The target is a phage protein from Lancefieldella.

Target sequence: MADFTFEVDGTTYELLYAEKRVEMAETAMGNKSIISVFTAQPTLRETKTIFAYGIRESGQSAWVNPTQAIELAGKYLQEHGYAQMIEAVSDSLMKDCGFLFR

Starting minibinder sequence: SLKEEYLRELRKKLKYAENGEAKKAEFQLKTYVNNILGGLMKSDPEIYSKIENLFKEAETADEETKKELLKKVVELAEERIEEVEKQ

Here is the predicted structure of the unmutated complex.
């Protein structure tokens, strides 16, 4: 199963949306549905938050802490642009969170 | 070209519905139309209003009805894309 990956300063990260990470992202956005936010023109901060809560360093079992994760999301956005960021989250949520799409 | 990419992506996302995964198609198409193509679509409020109404109807539709509604969304989005290309 191929995960979405990206590199920052020589370190490889991946997006992986375990159910708990989705719940944490929803809490961080003020208890809003991740699907509702993501499909209804999320703010830049909401988009970065959703992206960030999926970030795990390749080869590690723990997700990157929120402060670092938001910084990484910002660097990804600056390097690759908003459209590519949106598509990465969209594809990863569909891959990892089938329970949201049944 | 950019137009070719937009048209290709819309049809790719709609294909989820043709494959019996209309809820995925809905998610992907809402995301793409509202957030990637948002400026193009919103610059024609009449077309965008029709698209919004179709998405609203699709939210509670059964699989087959949802597929047909999403197909209409794609057709309207394609129509807008073709219109904008004209000088």

All structures and effects on binding described here are computed, not measured.

The first variant carries Asn35→Met, in the binder's second helix, and scores far below the starting design. Asn35 hydrogen-bonds to the backbone of target Phe38 and Gln41, where a target helix gives way to a loop. With methionine, the model finds no reliable placement for the binder, so there are no new contacts to interpret. Methionine is longer and lacks asparagine's amide, which suggests that the loss of those backbone bonds is what hurts. The starting design remains the baseline, the best design so far and the one on which the next mutation is made.

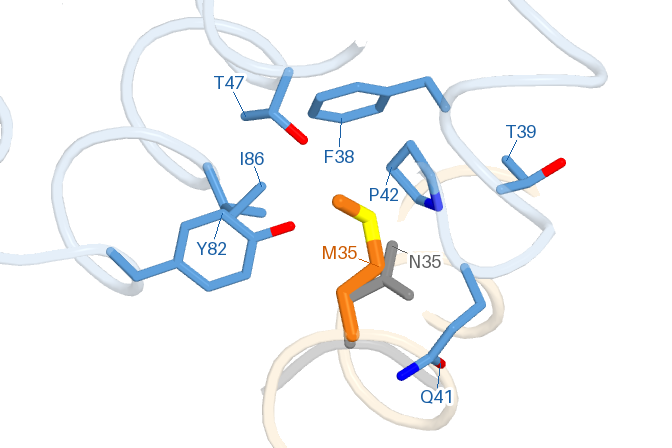
Binder Asn35→Met, with the old side chain in gray, the new one in orange, and target residues including Phe38, Gln41 and Tyr82 in blue. The close-ups each come from a single predicted structure, whose polar contacts are dashed; the text follows the consensus of the predictions, so the two can differ.

With Asn34→Asp, one position earlier in the same helix, computed binding goes down sharply. Binder Asn34 makes a hydrogen bond to the backbone of target Thr39, whereas the variant's complex is too uncertain to read. Aspartate has nearly the same shape as asparagine, but it carries a negative charge and has no side-chain NH₂ to donate a hydrogen bond. If the partner on the target is a backbone carbonyl, aspartate would be a poor match for it. Asn34 stays.

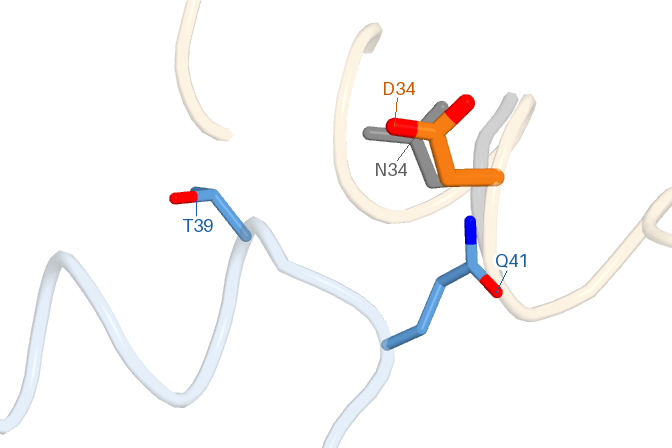
Binder Asn34→Asp beside target Thr39 and Gln41.

Phe27→Leu, also in the second helix, makes the design far less likely to bind, by the model. The binder's phenylalanine ring lies against a largely hydrophobic patch formed by target Ile35, Phe38, Thr39, Ser90, Met94 and Phe101. The leucine variant cannot be placed on the target with confidence. Leucine is hydrophobic too, so the likely shortfall is in size and shape: a smaller, branched side chain cannot cover the surface that a broad, flat ring does. The mutation is dropped.

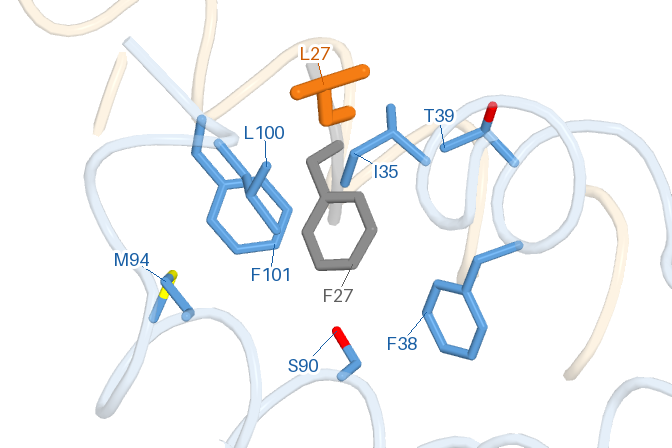
Binder Phe27→Leu among target residues including Ile35, Phe38, Met94 and Phe101.

The variant with Gln28→Lys, at the neighboring binder position, scores above the baseline. Gln28 hydrogen-bonds to target Ser90 and rests against target Met94. Lysine keeps both interactions, adds packing against Ser90, and forms salt bridges with target Glu87 and Asp91. Its hydrocarbon stem can lie along the target helix while its positive tip reaches the acidic side chains, and this added charge pairing probably accounts for the gain. Lys28 is carried forward in the new baseline.

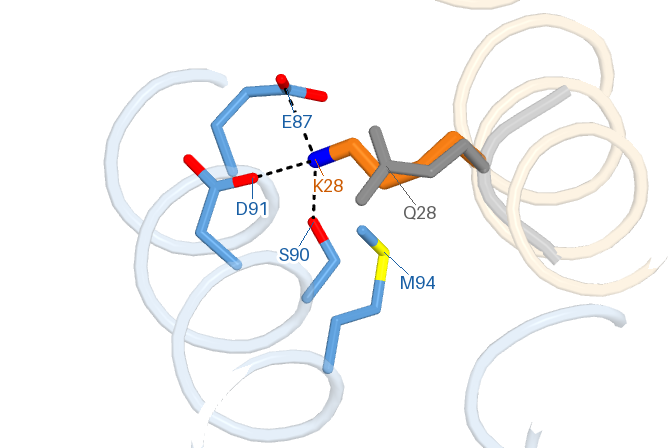
Binder Gln28→Lys with target Glu87, Ser90, Asp91 and Met94.

Computed binding goes down with Lys23→Glu, a charge reversal near the start of the binder's second helix. In the baseline, Lys23 lies against target Phe101 and Arg102, at the very end of the target chain. Glutamate still touches Arg102 and hydrogen-bonds to its backbone, but it no longer contacts Phe101. An acid next to an arginine might look attractive, yet no salt bridge appears. The lost packing on the aromatic ring seems to outweigh the hydrogen bond, and the baseline keeps Lys23.

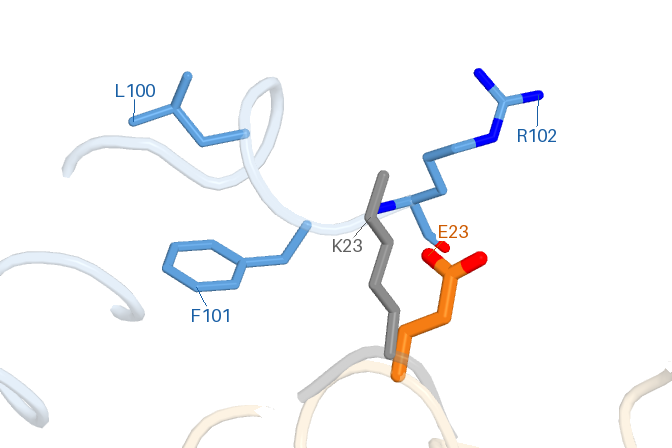
Binder Lys23→Glu next to target Leu100, Phe101 and Arg102.

Phe27→Leu comes up again, now alongside Lys28, and scores far below the baseline. Binder Phe27 still occupies the patch around target Phe38, Met94 and Phe101, and replacing it once more leaves no trustworthy complex. The salt bridges gained next door apparently cannot make up for the missing ring, so Phe27 is retained.

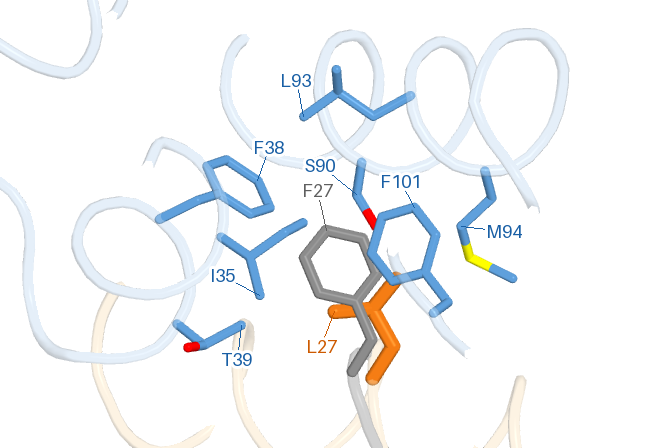
Phe27→Leu in the Lys28 binder, with target residues including Phe38, Leu93, Met94 and Phe101.

Thr31→Phe, one helical turn along from binder Phe27, leaves the design much less likely to bind, by the model. Threonine makes a modest contact here, against target Phe38. Phenylalanine could in principle extend it, but the model gives no dependable arrangement of the two proteins. The mutation both adds bulk and removes a hydroxyl, and without new contacts to inspect, this variant alone does not show why it fails. It is set aside.

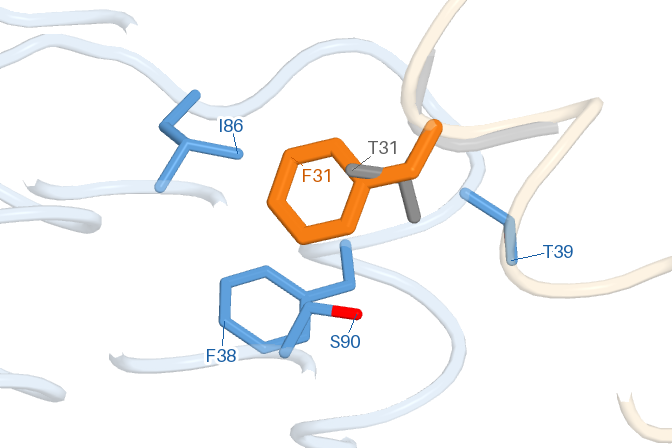
Binder Thr31→Phe with target Phe38, Thr39, Ile86 and Ser90.

With Phe27→Lys, computed binding goes down steeply. The baseline's ring is seated among target Ile35, Phe38, Met94 and Phe101, while the lysine variant has no well-defined binding position. Lysine is long, but it is narrow and flexible, and its charge is costly to bury among nonpolar groups. Together with the leucine results, this suggests that the site needs the breadth of a ring as well as hydrophobic character. The baseline is unchanged.

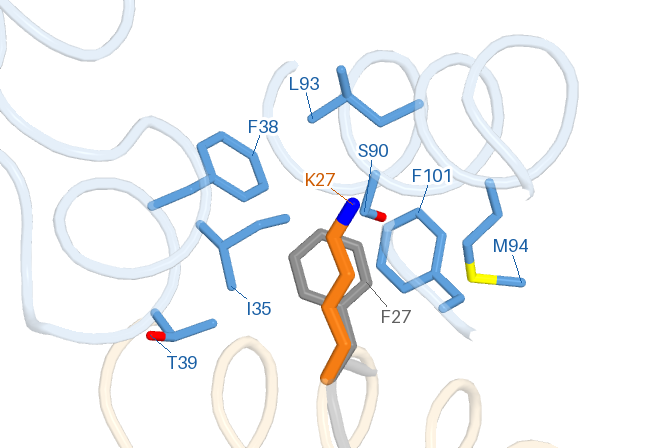
Binder Phe27→Lys, with the variant overlaid on the baseline's pose, among target residues including Ile35, Phe38, Met94 and Phe101.

Lys24→Gly, early in the binder's second helix, scores below the baseline. Lys24 leans on target Met94 and Phe101, and glycine, having no side chain, only grazes them. Lost packing may contribute to the drop. Glycine also tends to destabilize helices, so part of the cost could lie within the binder itself. The mutation is not kept.

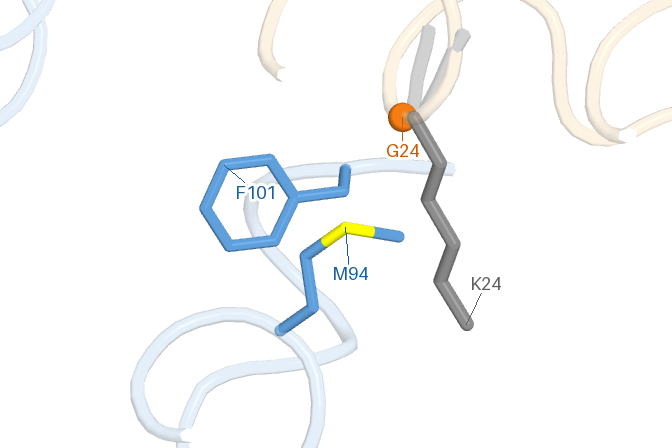
Binder Lys24→Gly facing target Met94 and Phe101.

At the same position, Lys24→Leu gives a design that is far less likely to bind, by the model. Leucine packs against target Met94 and Phe101 just as lysine does, and a nonpolar side chain would seem well suited to those partners. The contacts therefore do not explain the loss, which is larger than with glycine. Lysine's charge, reach or flexibility may matter beyond simply touching these residues. Lys24 remains in place.

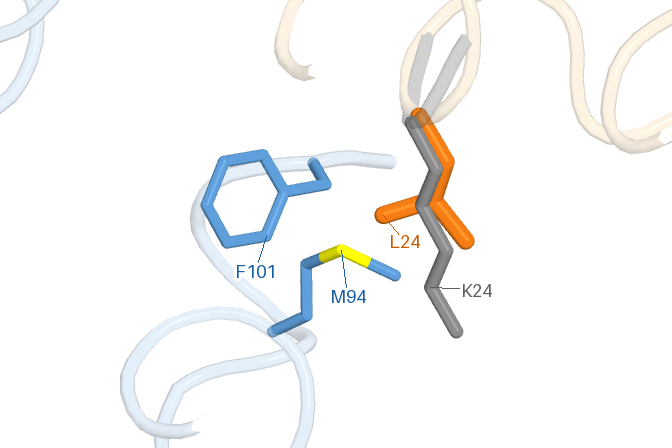
Binder Lys24→Leu with target Met94 and Phe101.

Lys23→Ile leaves computed binding about where it is. Like the lysine it replaces, the binder's isoleucine sits against target Phe101 and Arg102. A positive charge thus appears dispensable at this position, provided the side chain offers hydrocarbon surface to Phe101, the contact that glutamate gives up. With no gain, the baseline keeps its lysine.

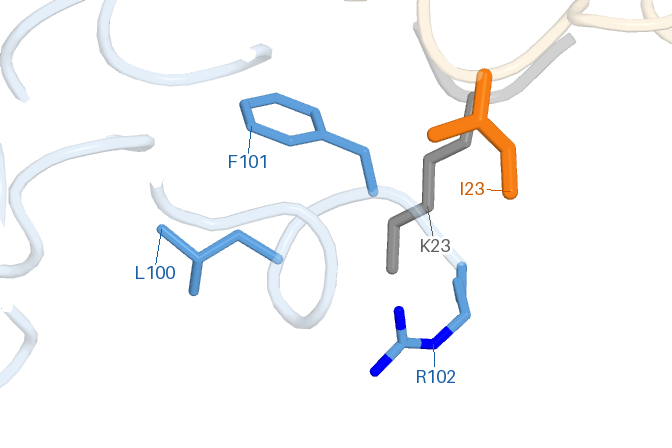
Binder Lys23→Ile beside target Leu100, Phe101 and Arg102.

In the binder's first helix, Glu9→Gln scores about level with the baseline. Glu9 sits close to target Glu87, putting like charges near each other. Glutamine removes the binder's charge while keeping a similar size, but makes only marginal contact with Glu87. The repulsion may be too weak to matter, as often happens when water screens surface charges. Glu9 stays.

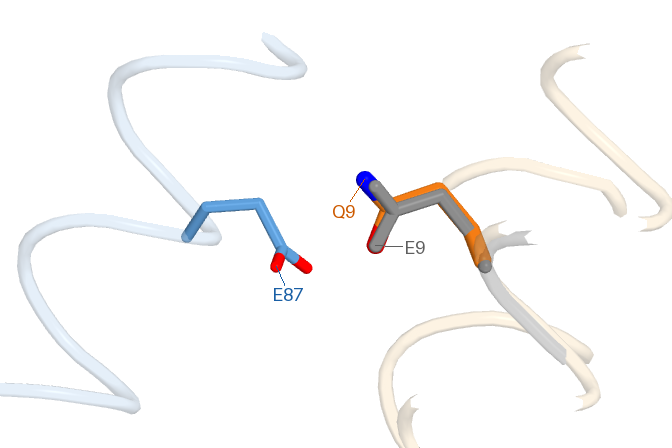
Binder Glu9→Gln near target Glu87.

Glu9→Asn is about as likely to bind as the baseline, by the model. This shorter amide also takes away the negative charge near target Glu87, and it too scarcely reaches that residue. The agreement between the two neutral replacements suggests that relieving this repulsion is worth little on its own. Neither is carried forward.

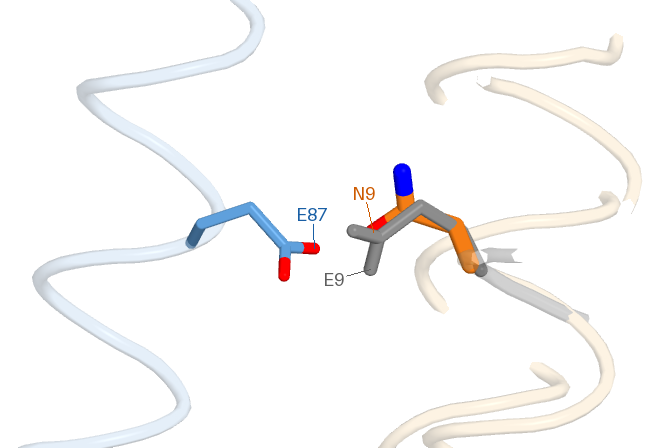
Binder Glu9→Asn and target Glu87.

Back in the second helix, computed binding goes down with Lys23→Gly. The binder's lysine lies against target Phe101 and Arg102, whereas glycine loses Arg102 and only brushes Phe101. This fits the other mutations here: isoleucine preserves the Phe101 packing and holds level, while glutamate and glycine give it up and fall behind. A less stable helix could add to glycine's cost. Lys23 is kept.

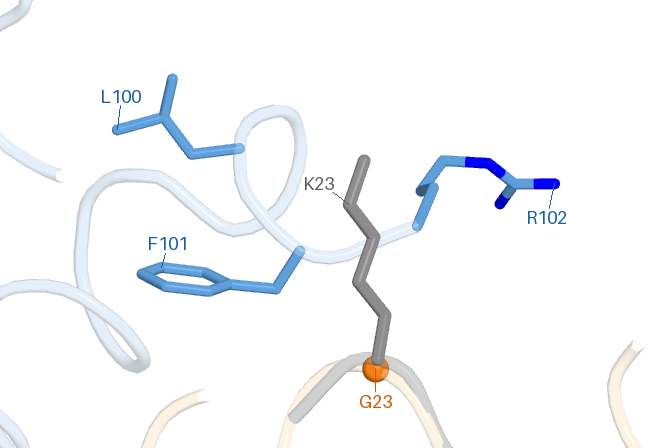
Binder Lys23→Gly with target Leu100, Phe101 and Arg102.

The Lys30→Leu variant, changed further along the second helix, scores much the same as the baseline. Both the old and the new side chain rest on target Thr39. The contact probably depends on the carbon portion of lysine, which leucine can supply equally well, and the charge seems to add little. The baseline continues with Lys30.

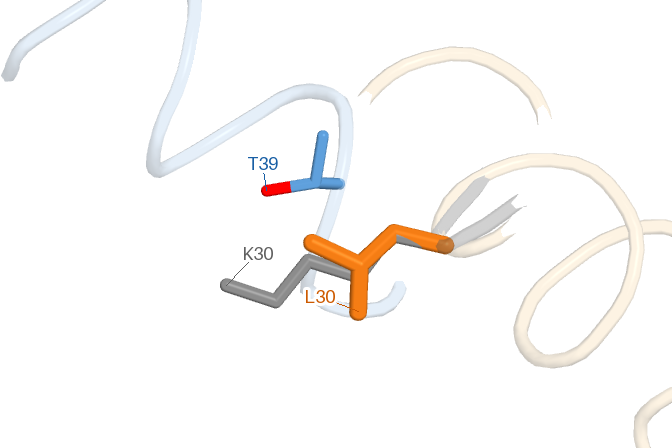
Binder Lys30→Leu alongside target Thr39.

Thr31→Tyr makes the design more likely to bind, by the model. Where the binder's threonine touches only target Phe38, tyrosine packs against target Phe38, Ile86, Glu87 and Ser90, and hydrogen-bonds to Glu87 and Ser90. There is a trade nearby, as binder Lys28 loses its salt bridge to Glu87 and its packing against Ser90.

Phenylalanine at this position, made on the same baseline, scores far below it and differs from tyrosine only by the hydroxyl. The likely lesson is that a ring is useful here when its tip can bond with the polar target groups it comes up against. Tyr31 joins Lys28 in the baseline.

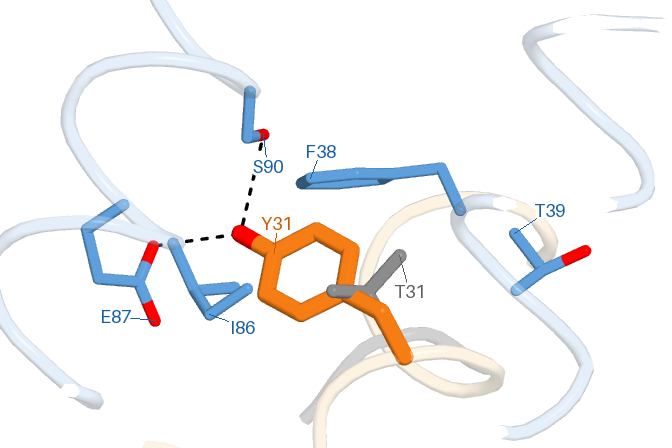
Binder Thr31→Tyr among target Phe38, Thr39, Ile86, Glu87 and Ser90.

With Tyr16→Trp, in the binder's first helix, computed binding is essentially unchanged. Tyrosine lies against target Met94, and tryptophan does the same without finding another partner. Aromatic rings generally pair well with methionine, and the smaller one seems to provide all that this contact offers. Tyr16 is retained.

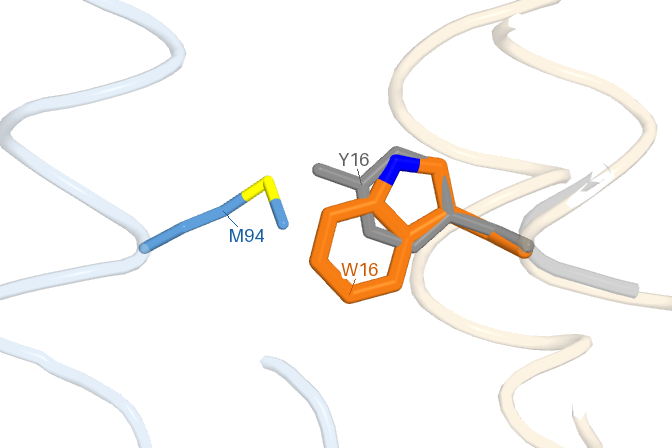
Binder Tyr16→Trp next to target Met94.

The best design overall carries Gln28→Lys and Thr31→Tyr. It scores far above the starting design, and its interface is predicted with confidence.

Final sequence: SLKEEYLRELRKKLKYAENGEAKKAEFKLKYYVNNILGGLMKSDPEIYSKIENLFKEAETADEETKKELLKKVVELAEERIEEVEKQ

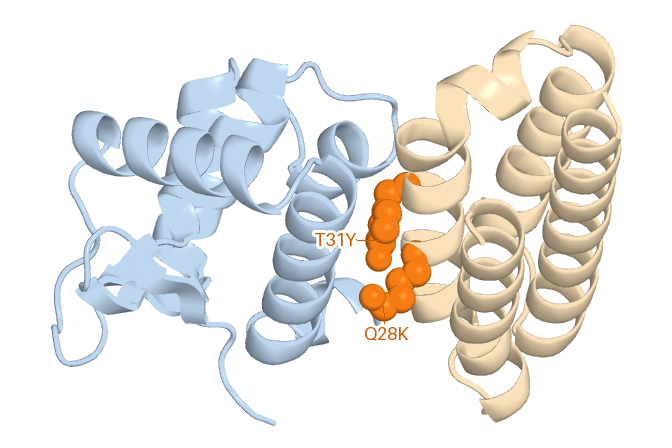
The whole final complex, with the target in pale blue, the binder in pale orange, and the side chains from Gln28→Lys and Thr31→Tyr as orange spheres.

Against this target, the predictions favor an interface carried mainly by the binder's second helix, with a broad hydrophobic ring at position 27. Phenylalanine there covers the patch around target Ile35, Phe38, Met94 and Phe101, and neither leucine nor lysine can stand in for it. Beside that patch, target Glu87, Ser90 and Asp91 reward side chains that combine a packing surface with a polar tip. In the final model, binder Lys28 pairs with Asp91, binder Tyr31 hydrogen-bonds to Glu87, and both bond to Ser90. Further along, the predictions favor asparagine at binder positions 34 and 35, where its small, neutral amide bonds to the target backbone at Phe38, Thr39 and Gln41.

Toward the other end of the helix, binder position 23 does best with a side chain that packs against target Phe101, whether lysine or isoleucine, and position 24 favors lysine for reasons the contacts leave open. Binder positions 9, 16 and 30 accept the replacements tried, without predicted benefit. The changes the model disfavors are glycine at 23 or 24, glutamate at 23, leucine at 24, loss of the ring at 27, a ring without the hydroxyl at 31, aspartate at 34 and methionine at 35.